Minibinder mutations at the helical face of HPr

A leucine near the start of a helix stands out from the modelled binding site on the phosphocarrier protein HPr. A loop serine lies just before it, and beside it runs a patch of valine, methionine and alanine side chains edged by arginines. All structures and binding effects described here were predicted by computation, and none is an experimental result.

Target sequence: MPQRTVTVGSHLGLHARPAALFVRAVNETGLPVTITRDGQDPVDARSVLAVMAMGAGHNESVTLSCDADDGAEAALDTLAELLASDMDTAPTEA

Starting minibinder, 65 residues: SQRELDRAQERRFEGEFQALQRQLAASSSGRERARLKREMDRLDREYLPILEETLARQMREEAAQ

Predicted starting complex, target first:
């Protein structure tokens, strides 16, 4: 089963804004992605409320898993890169 | 303020979802567990577009500053 471990890059953790962006990306894959915070049960990454309730903080490690035959590796790579980025990018830098 | 209203709505949805999670954790009935999961899915599907619209509005306001 494909897995990717990544640290949360958003400085405020997976609060509403980065959670919504992440879940949108998961839903675009159409795959049954789960996300796991160390020591906790896996969370359905298609649920924004479940992801927010997970409470992963900045620099916390989370593991993405996908039990699918096609596209799982590429999808997890994309999602891991998104999670590692700062989804709360400061507007003044752009 | 609009941000206070947005935060209150977020807390309401989080609270309702957490109540369903507690009920699911306490349930051993397969039928009841399936019903709770459907309610959690419905709540999540209801909230996601609301949150996306809230974020789009906030991002437009940030871009206008």
């Amino acid at each position: 089963m494909p897995q990717r471990t990544v640290t949360v890059g958003s400085h405020l953790g997976l609060h509403a804004r980065p959670a919504a962006l992440f879940v949108r990306a998961v839903n675009e894959t159409g795959l049954p992605v789960t996300i796991t915070r160390d020591g906790q049960d896996p969370v359905d990454a298609r649920s924004v409320l479940a992801v927010m309730a997970m409470g992963a903080g900045h620099n916390e490690s989370v593991t993405l898993s996908c039990d699918a035959d096609d596209g799982a590796e590429a999808a997890l790579d994309t999602l891991a890169e998104l999670l590692a980025s700062d989804m709360d990018t400061a507007p003044t830098e752009a | 303020s609009q941000r206070e209203l947005d935060r209150a709505q977020e807390r309401r949805f989080e609270g309702e979802f957490q109540a369903l999670q507690r009920q699911l954790a306490a349930s051993s009935s397969g039928r009841e567990r399936a019903r709770l999961k459907r309610e959690m899915d419905r709540l999540d599907r209801e909230y996601l577009p609301i949150l996306e619209e809230t974020l789009a509005r906030q991002m437009r306001e940030e871009a206008a500053q």

The starting binder met HPr with two helices. From the first, Phe13 and Phe17 touched the prominent leucine, target Leu49, while Glu10 and Glu14 lay against target Met52. The second ran from binder Leu43, Asp44 and Tyr47, all near target Leu49, to binder Leu55 and Glu62 beside target Arg17. Each mutant was made from, and compared with, the best design at that point, called the template.

1. Binder glutamate 14, which rested against target Met52, was mutated to leucine. The modelled interaction got stronger, and this mutant became the template. Leu14 kept the Met52 contact and also reached target Ala53. A hydrocarbon side chain probably suited these nonpolar neighbours better than a carboxylate, which is costly to withdraw from water.

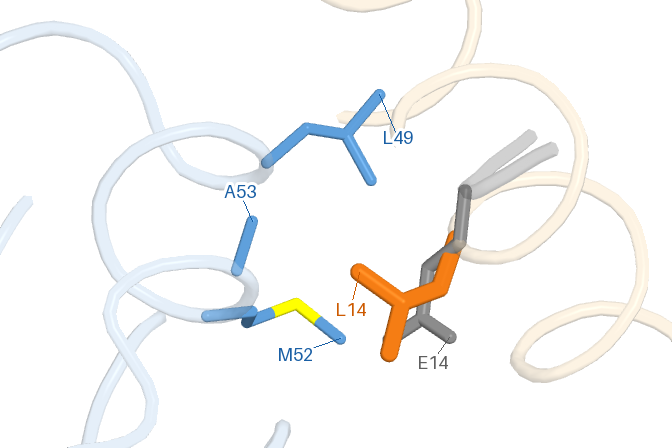
Glutamate 14 to leucine beside target Leu49, Met52 and Ala53, with the old side chain gray, the new one orange and target residues blue, as in all close-ups. The close-ups each come from a single predicted structure, whose polar contacts are dashed; the text counts only contacts that most of the models share.

2. Glutamate 62 to valine replaced a binder residue that formed a salt bridge with target Arg17. The mutation was predicted to be neutral, so the template kept Glu62. Val62 made no lasting contact with HPr, while binder Gln18 settled against target Ala53. The salt bridge may have contributed little, as is common for ion pairs exposed to water.

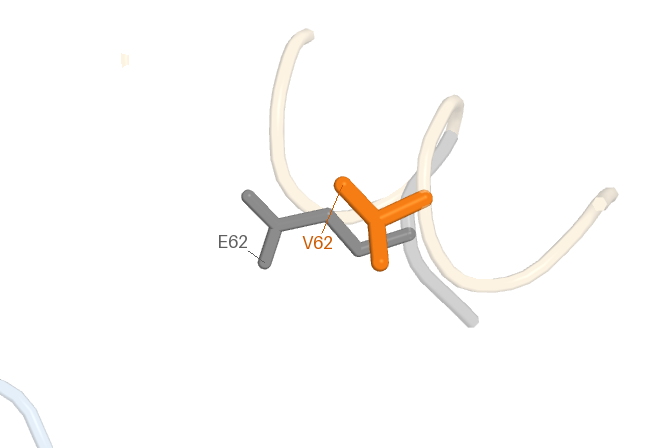
Glutamate 62 to valine, with the old binder laid onto the new pose and no target residue near enough to draw.

3. Two binder mutations were combined, phenylalanine 17 to tyrosine and aspartate 44 to glutamine. Phe17 had covered target Leu49, Ala50 and Ala53, and Asp44 had hydrogen-bonded to target Ser47 and the backbone of Val48 and Leu49. Predicted binding was about the same, and neither was kept. Both new residues reproduced the old contacts, suggesting that the aromatic ring and the hydrogen bonding still did their jobs, although offsetting effects could not be excluded.

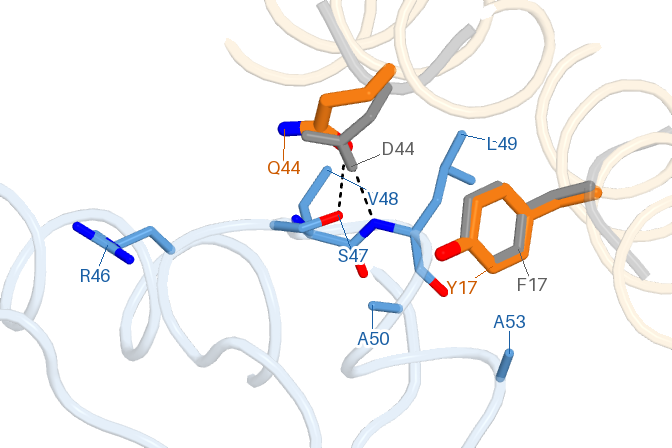
Phenylalanine 17 to tyrosine and aspartate 44 to glutamine, with target Ser47, Val48, Leu49, Ala50 and Ala53.

4. Binder aspartate 44, hydrogen-bonded to target Ser47 and the backbone of Val48 and Leu49, was changed to serine. This was predicted to be beneficial and was carried forward. Ser44 preserved those bonds and added packing against Leu49. Backbone NH groups at the start of a helix lack their usual partners, and a small hydroxyl may have satisfied them without burying a charge. Elsewhere, binder Asp41 came near the like-charged target Asp44, and binder Glu10 and Leu55 lost touch with target Ala16 and Leu21, respectively.

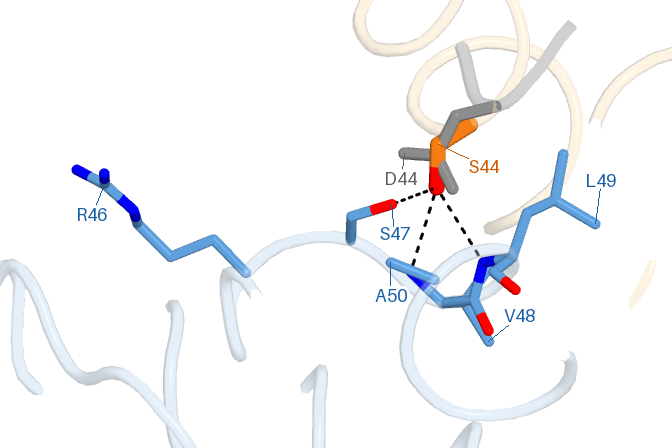
Aspartate 44 to serine beside target Arg46 through Ala50.

5. Phenylalanine 17 to glutamate exchanged the binder ring lying over target Leu49, Ala50 and Ala53 for an acid. Predicted binding was weaker, and Phe17 stayed. Glu17 touched only Leu49. The likely costs were the uncovered alanines and a charge placed against a nonpolar surface.

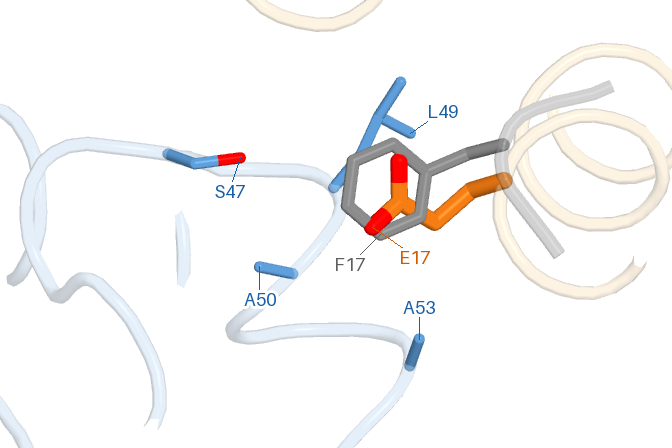
Phenylalanine 17 to glutamate with target Ser47, Leu49, Ala50 and Ala53.

6. Binder glutamine 18, which only grazed target Ala53, was mutated to arginine. The modelled interaction was essentially unchanged, as was the template. Arg18 made fuller contact with Ala53, but an alanine methyl offers nothing to a positive charge, and this extra packing apparently counted for little.

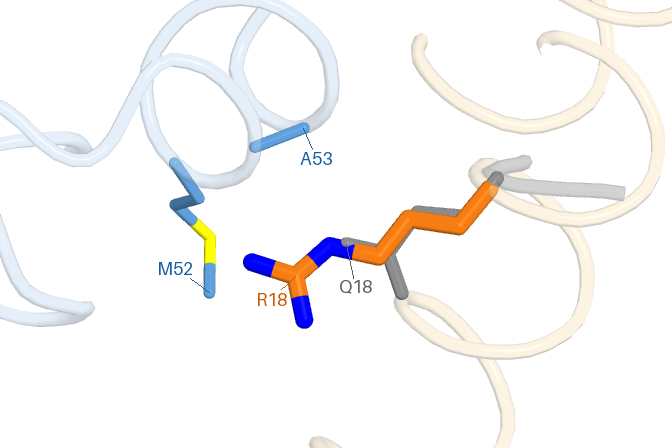
Glutamine 18 to arginine near target Met52 and Ala53.

7. Leucine 51 to glutamate altered the binder residue seated on target Ala16 and Ala20. The mutant was expected to be a weaker binder and was set aside. Glu51 still touched both alanines, binder Leu55 gained contact with target Leu21, and binder Gln58 hydrogen-bonded to target Arg17. These additions presumably could not repay the cost of holding a carboxylate against methyl groups.

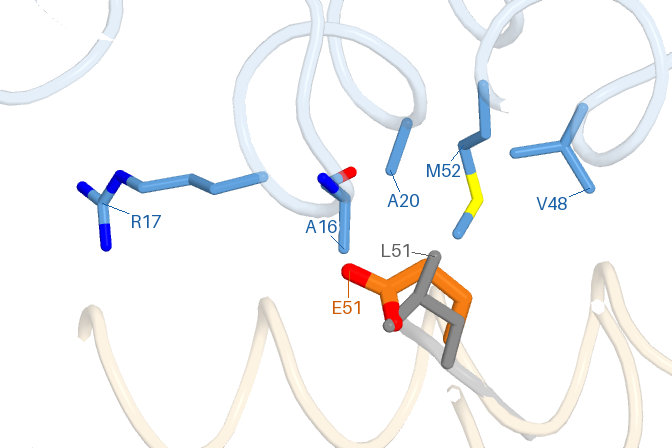
Leucine 51 to glutamate among target Ala16, Arg17, Ala20, Val48 and Met52.

8. Binder leucine 43, one of the side chains around target Leu49, was changed to glycine. Predicted binding held about level, and the template retained Leu43. Gly43 scarcely reached Leu49. Although glycine removes packing and tends to destabilize helices, binder Phe13, Phe17 and Tyr47 may have enclosed the target leucine well enough without help.

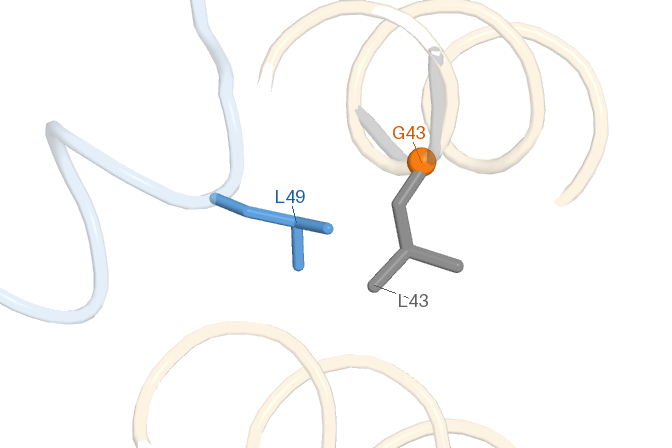
Leucine 43 to glycine beside target Leu49.

9. Serine 44 to threonine added a methyl group to the binder residue bonded to target Ser47 and the backbone of Val48 and Leu49. The mutation was predicted to be deleterious and was dropped. Thr44 touched Ser47 but lost the hydrogen bonds, and among other shifts binder Phe13 left Leu49. Branching close to the backbone probably kept the hydroxyl from taking the position it had in serine.

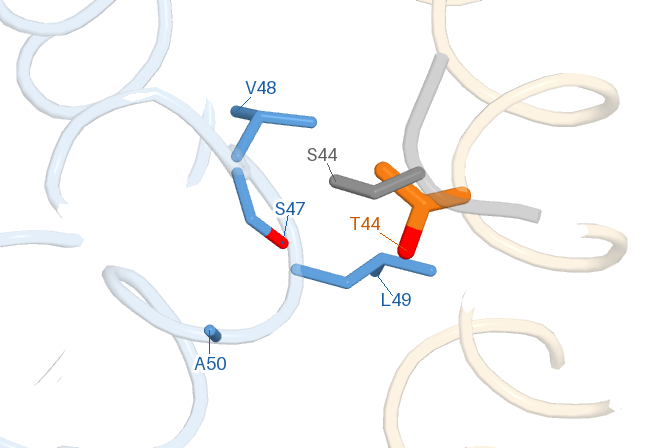
Serine 44 to threonine with target Ser47, Val48, Leu49 and Ala50.

10. This mutant paired leucine 14 to lysine with serine 44 to methionine. Binder Leu14 had contacted target Met52 and Ala53, and Ser44 had bonded to target Ser47 and the adjoining backbone. The modelled interaction got weaker, so neither mutation was adopted. Lys14 kept the leucine's contacts, whereas Met44 lay against target Ser47, Val48 and Leu49 without hydrogen bonding. Binder Phe13 and Leu48 lost packing, while Glu10 and Gln18 gained bonds to the target backbone. The missing bonds at position 44 were a plausible cause, but the lysine's share could not be separated.

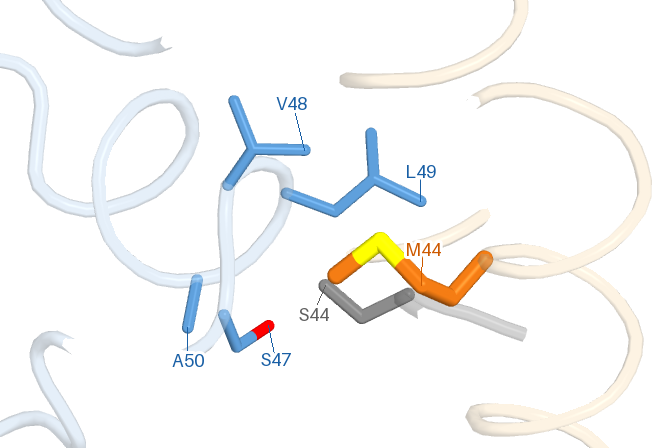
Serine 44 to methionine, one of the paired mutations, beside target Ser47 through Ala50.

11. Binder serine 44, the partner of target Ser47 and the backbone of Val48 and Leu49, was mutated to isoleucine. Predicted binding was much weaker, and the serine remained. Ile44 touched only Leu49, and new contacts from binder Glu10 to target Ala16 and from binder Leu55 to target Leu21 did not compensate. Isoleucine branches like threonine and has no hydroxyl, so it probably both fitted poorly and left the backbone groups unsatisfied.

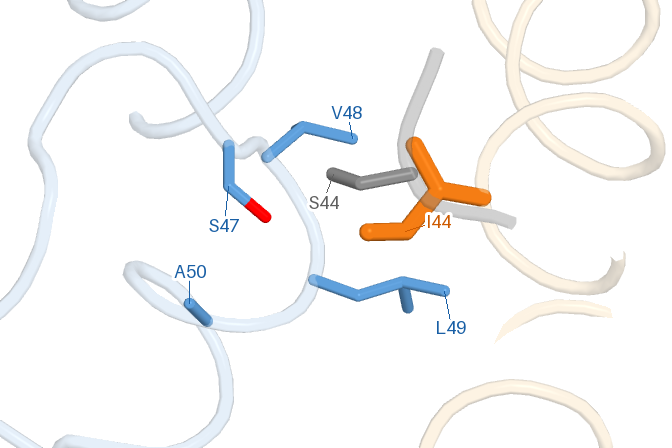
Serine 44 to isoleucine with target Ser47 through Ala50.

12. Methionine 59 to glutamate changed a binder residue in marginal contact with target Arg17. It was predicted to be neutral and was not retained. Glu59 also just brushed the arginine and formed no salt bridge, suggesting that a nearby opposite charge was of little use without suitable geometry.

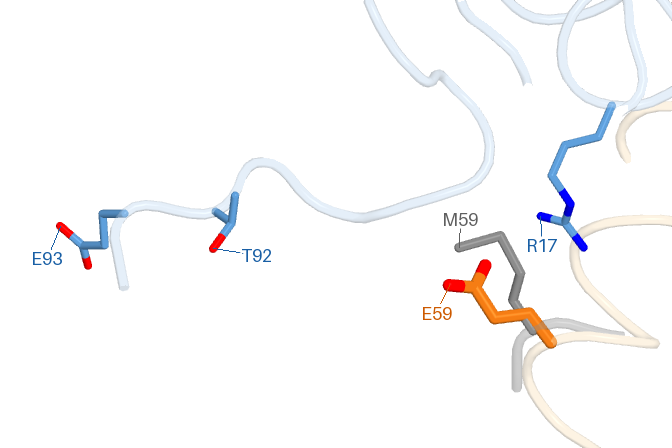
Methionine 59 to glutamate near target Arg17, Thr92 and Glu93.

13. Binder serine 44, with its hydrogen bonds to target Ser47 and the neighbouring backbone, was changed to arginine. The modelled interaction got far weaker, and the template stood. Arg44 merely leaned on Ser47, while binder Phe13 and Leu48 came away from target Leu49 and Val48, respectively. Arginine's side chain cannot accept bonds from backbone NH groups, and its length may have disturbed the surrounding packing.

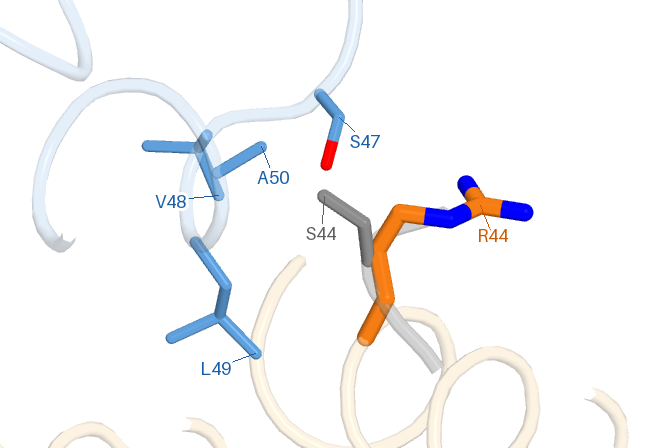
Serine 44 to arginine beside target Ser47 through Ala50.

14. Phenylalanine 17 to arginine replaced the binder's aromatic contact with target Leu49, Ala50 and Ala53. The mutant was expected to be a much weaker binder and went no further. The new arginine reached Leu49 and Ala50 but not Ala53, and binder Leu14 picked up contact with Leu49. Together with the glutamate result, this suggested that the patch disfavored charge of either sign at position 17.

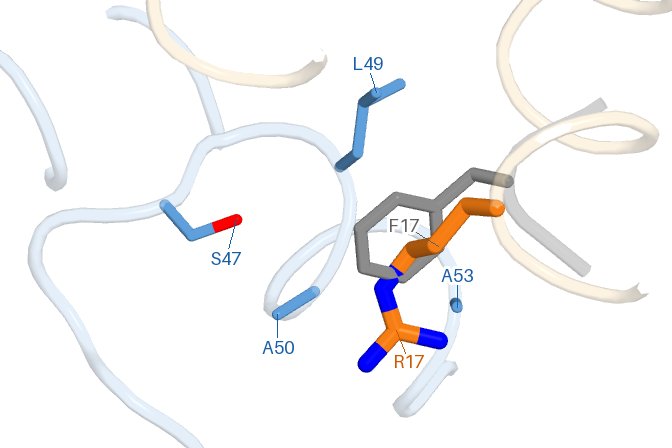
Phenylalanine 17 to arginine with target Ser47, Leu49, Ala50 and Ala53.

15. Glutamate 52 to leucine and leucine 55 to threonine were made together. Binder Glu52 had formed a salt bridge with target Arg24, and Leu55 had rested on target Arg17. Predicted binding was stronger, and both entered the template. Leu52 packed against target Ala20 and Arg24, Thr55 touched target Arg17 and Leu21, and binder Leu48 extended to target Val23. Broader nonpolar packing may have outweighed the lost ion pair, but neither mutation was tested alone.

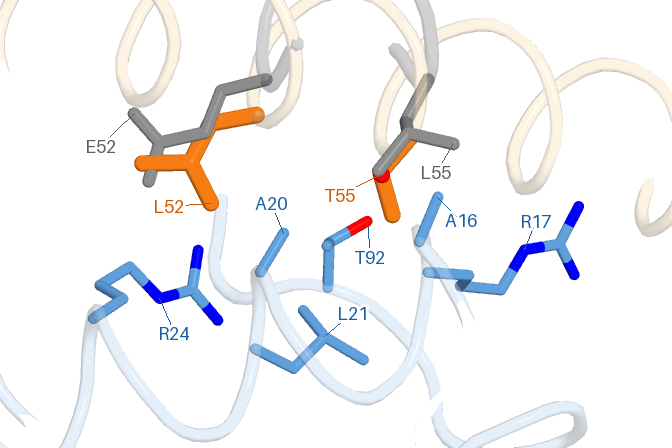
Glutamate 52 to leucine and leucine 55 to threonine, with target Ala16, Arg17, Ala20, Leu21 and Arg24.

16. Binder threonine 55, in contact with target Arg17 and Leu21, was mutated to isoleucine. The modelled interaction changed little, and Thr55 was kept. Ile55 touched Arg17 alone, which implied that neither the hydroxyl nor the Leu21 contact was essential.

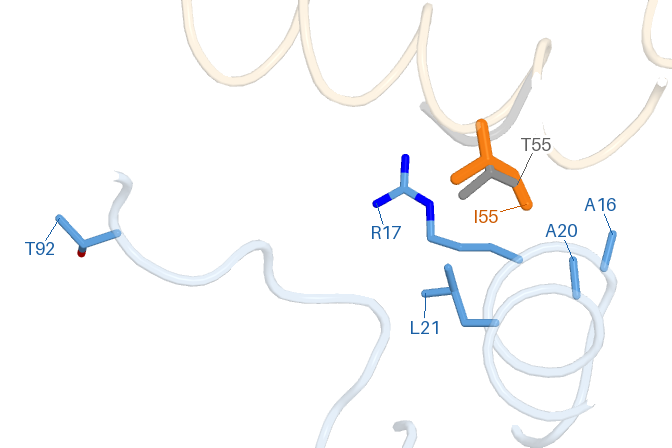
Threonine 55 to isoleucine near target Ala16, Arg17, Ala20 and Leu21.

17. Leucine 48 to phenylalanine enlarged a binder side chain lying on target Val23 and Val48. The mutation was predicted to be neutral, leaving the template as it was. Phe48 kept both valines and added target Ala20 and Arg24, and binder Asp41 was no longer close to target Asp44. The contacts did not explain why these changes brought no gain.

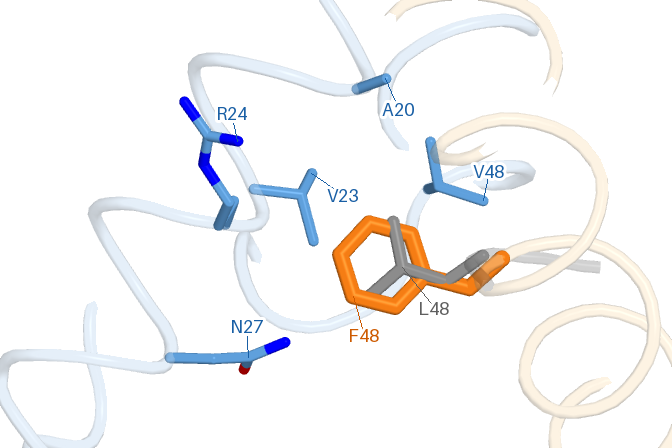
Leucine 48 to phenylalanine among target Ala20, Val23, Arg24, Asn27 and Val48.

18. Binder serine 44, still bonded to target Ser47 and the backbone of Val48 and Leu49, was changed to tryptophan. Predicted binding was far weaker, and the mutant was discarded. It could not be placed reliably on HPr, so no new contacts could be assigned. The indole was probably too bulky for the space the serine had occupied.

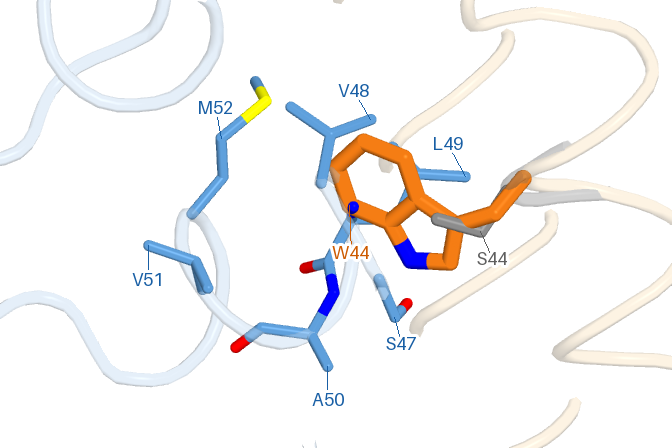
Serine 44 to tryptophan, with the mutant laid onto the template's pose beside target Ser47 through Met52.

19. Leucine 48 to methionine altered the binder's contact with target Val23 and Val48. The mutant was expected to bind about as well as the template, which kept Leu48. Like phenylalanine, methionine touched both valines as well as target Ala20 and Arg24. The position seemed to accept several hydrophobic shapes without rewarding extra reach.

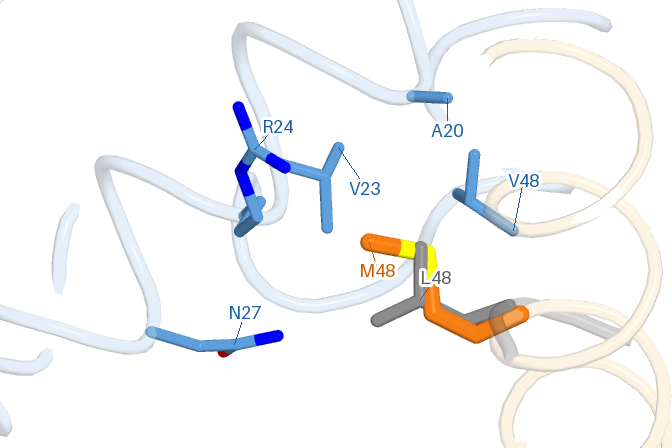
Leucine 48 to methionine with target Ala20, Val23, Arg24, Asn27 and Val48.

The best design overall was mutant 15, which carried glutamate 14 to leucine, aspartate 44 to serine, glutamate 52 to leucine and leucine 55 to threonine. Its predicted binding was far stronger than that of the starting design, and its interface was modelled with confidence.

Final sequence: SQRELDRAQERRFLGEFQALQRQLAASSSGRERARLKREMDRLSREYLPILLETTARQMREEAAQ

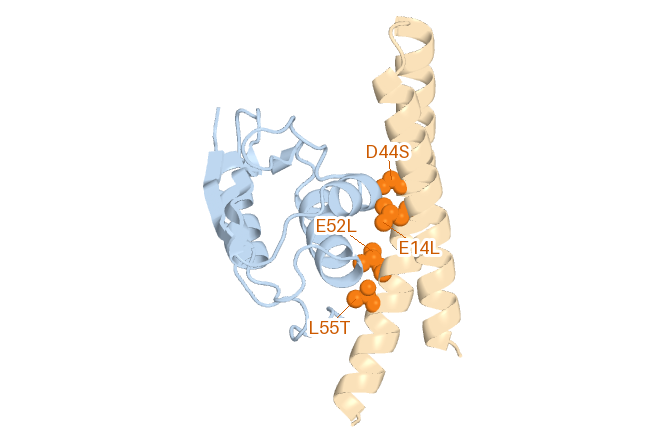
The whole final complex, with HPr pale blue, the binder pale orange and the side chains that differ from the start shown as orange spheres.

Above all, the predictions favored a residue at binder position 44 that could hydrogen-bond to target Ser47 and the backbone of Val48 and Leu49. Serine did best, although aspartate and glutamine made the same bonds. Threonine, methionine (tested only in a pair) and especially isoleucine, arginine and tryptophan were disfavored.

Around that polar anchor, the predictions favored nonpolar cover: an aromatic ring at binder position 17 over target Leu49, Ala50 and Ala53, leucine at 14 against target Met52 and Ala53, and leucine at 51 on target Ala16 and Ala20. They argued against glutamate at any of these positions and against arginine at 17. Binder Leu52 and Thr55 were favored as a pair along the target helix bearing Arg17 and Arg24, and leucine, phenylalanine and methionine served about equally at binder position 48. Binder Phe13 and Tyr47 also flanked target Leu49 but were never varied. The mutations at binder positions 18, 43, 59 and 62 made little difference. Overall, the models favored precise hydrogen bonding within a hydrophobic surround over salt bridges to the arginines at the edge of the site.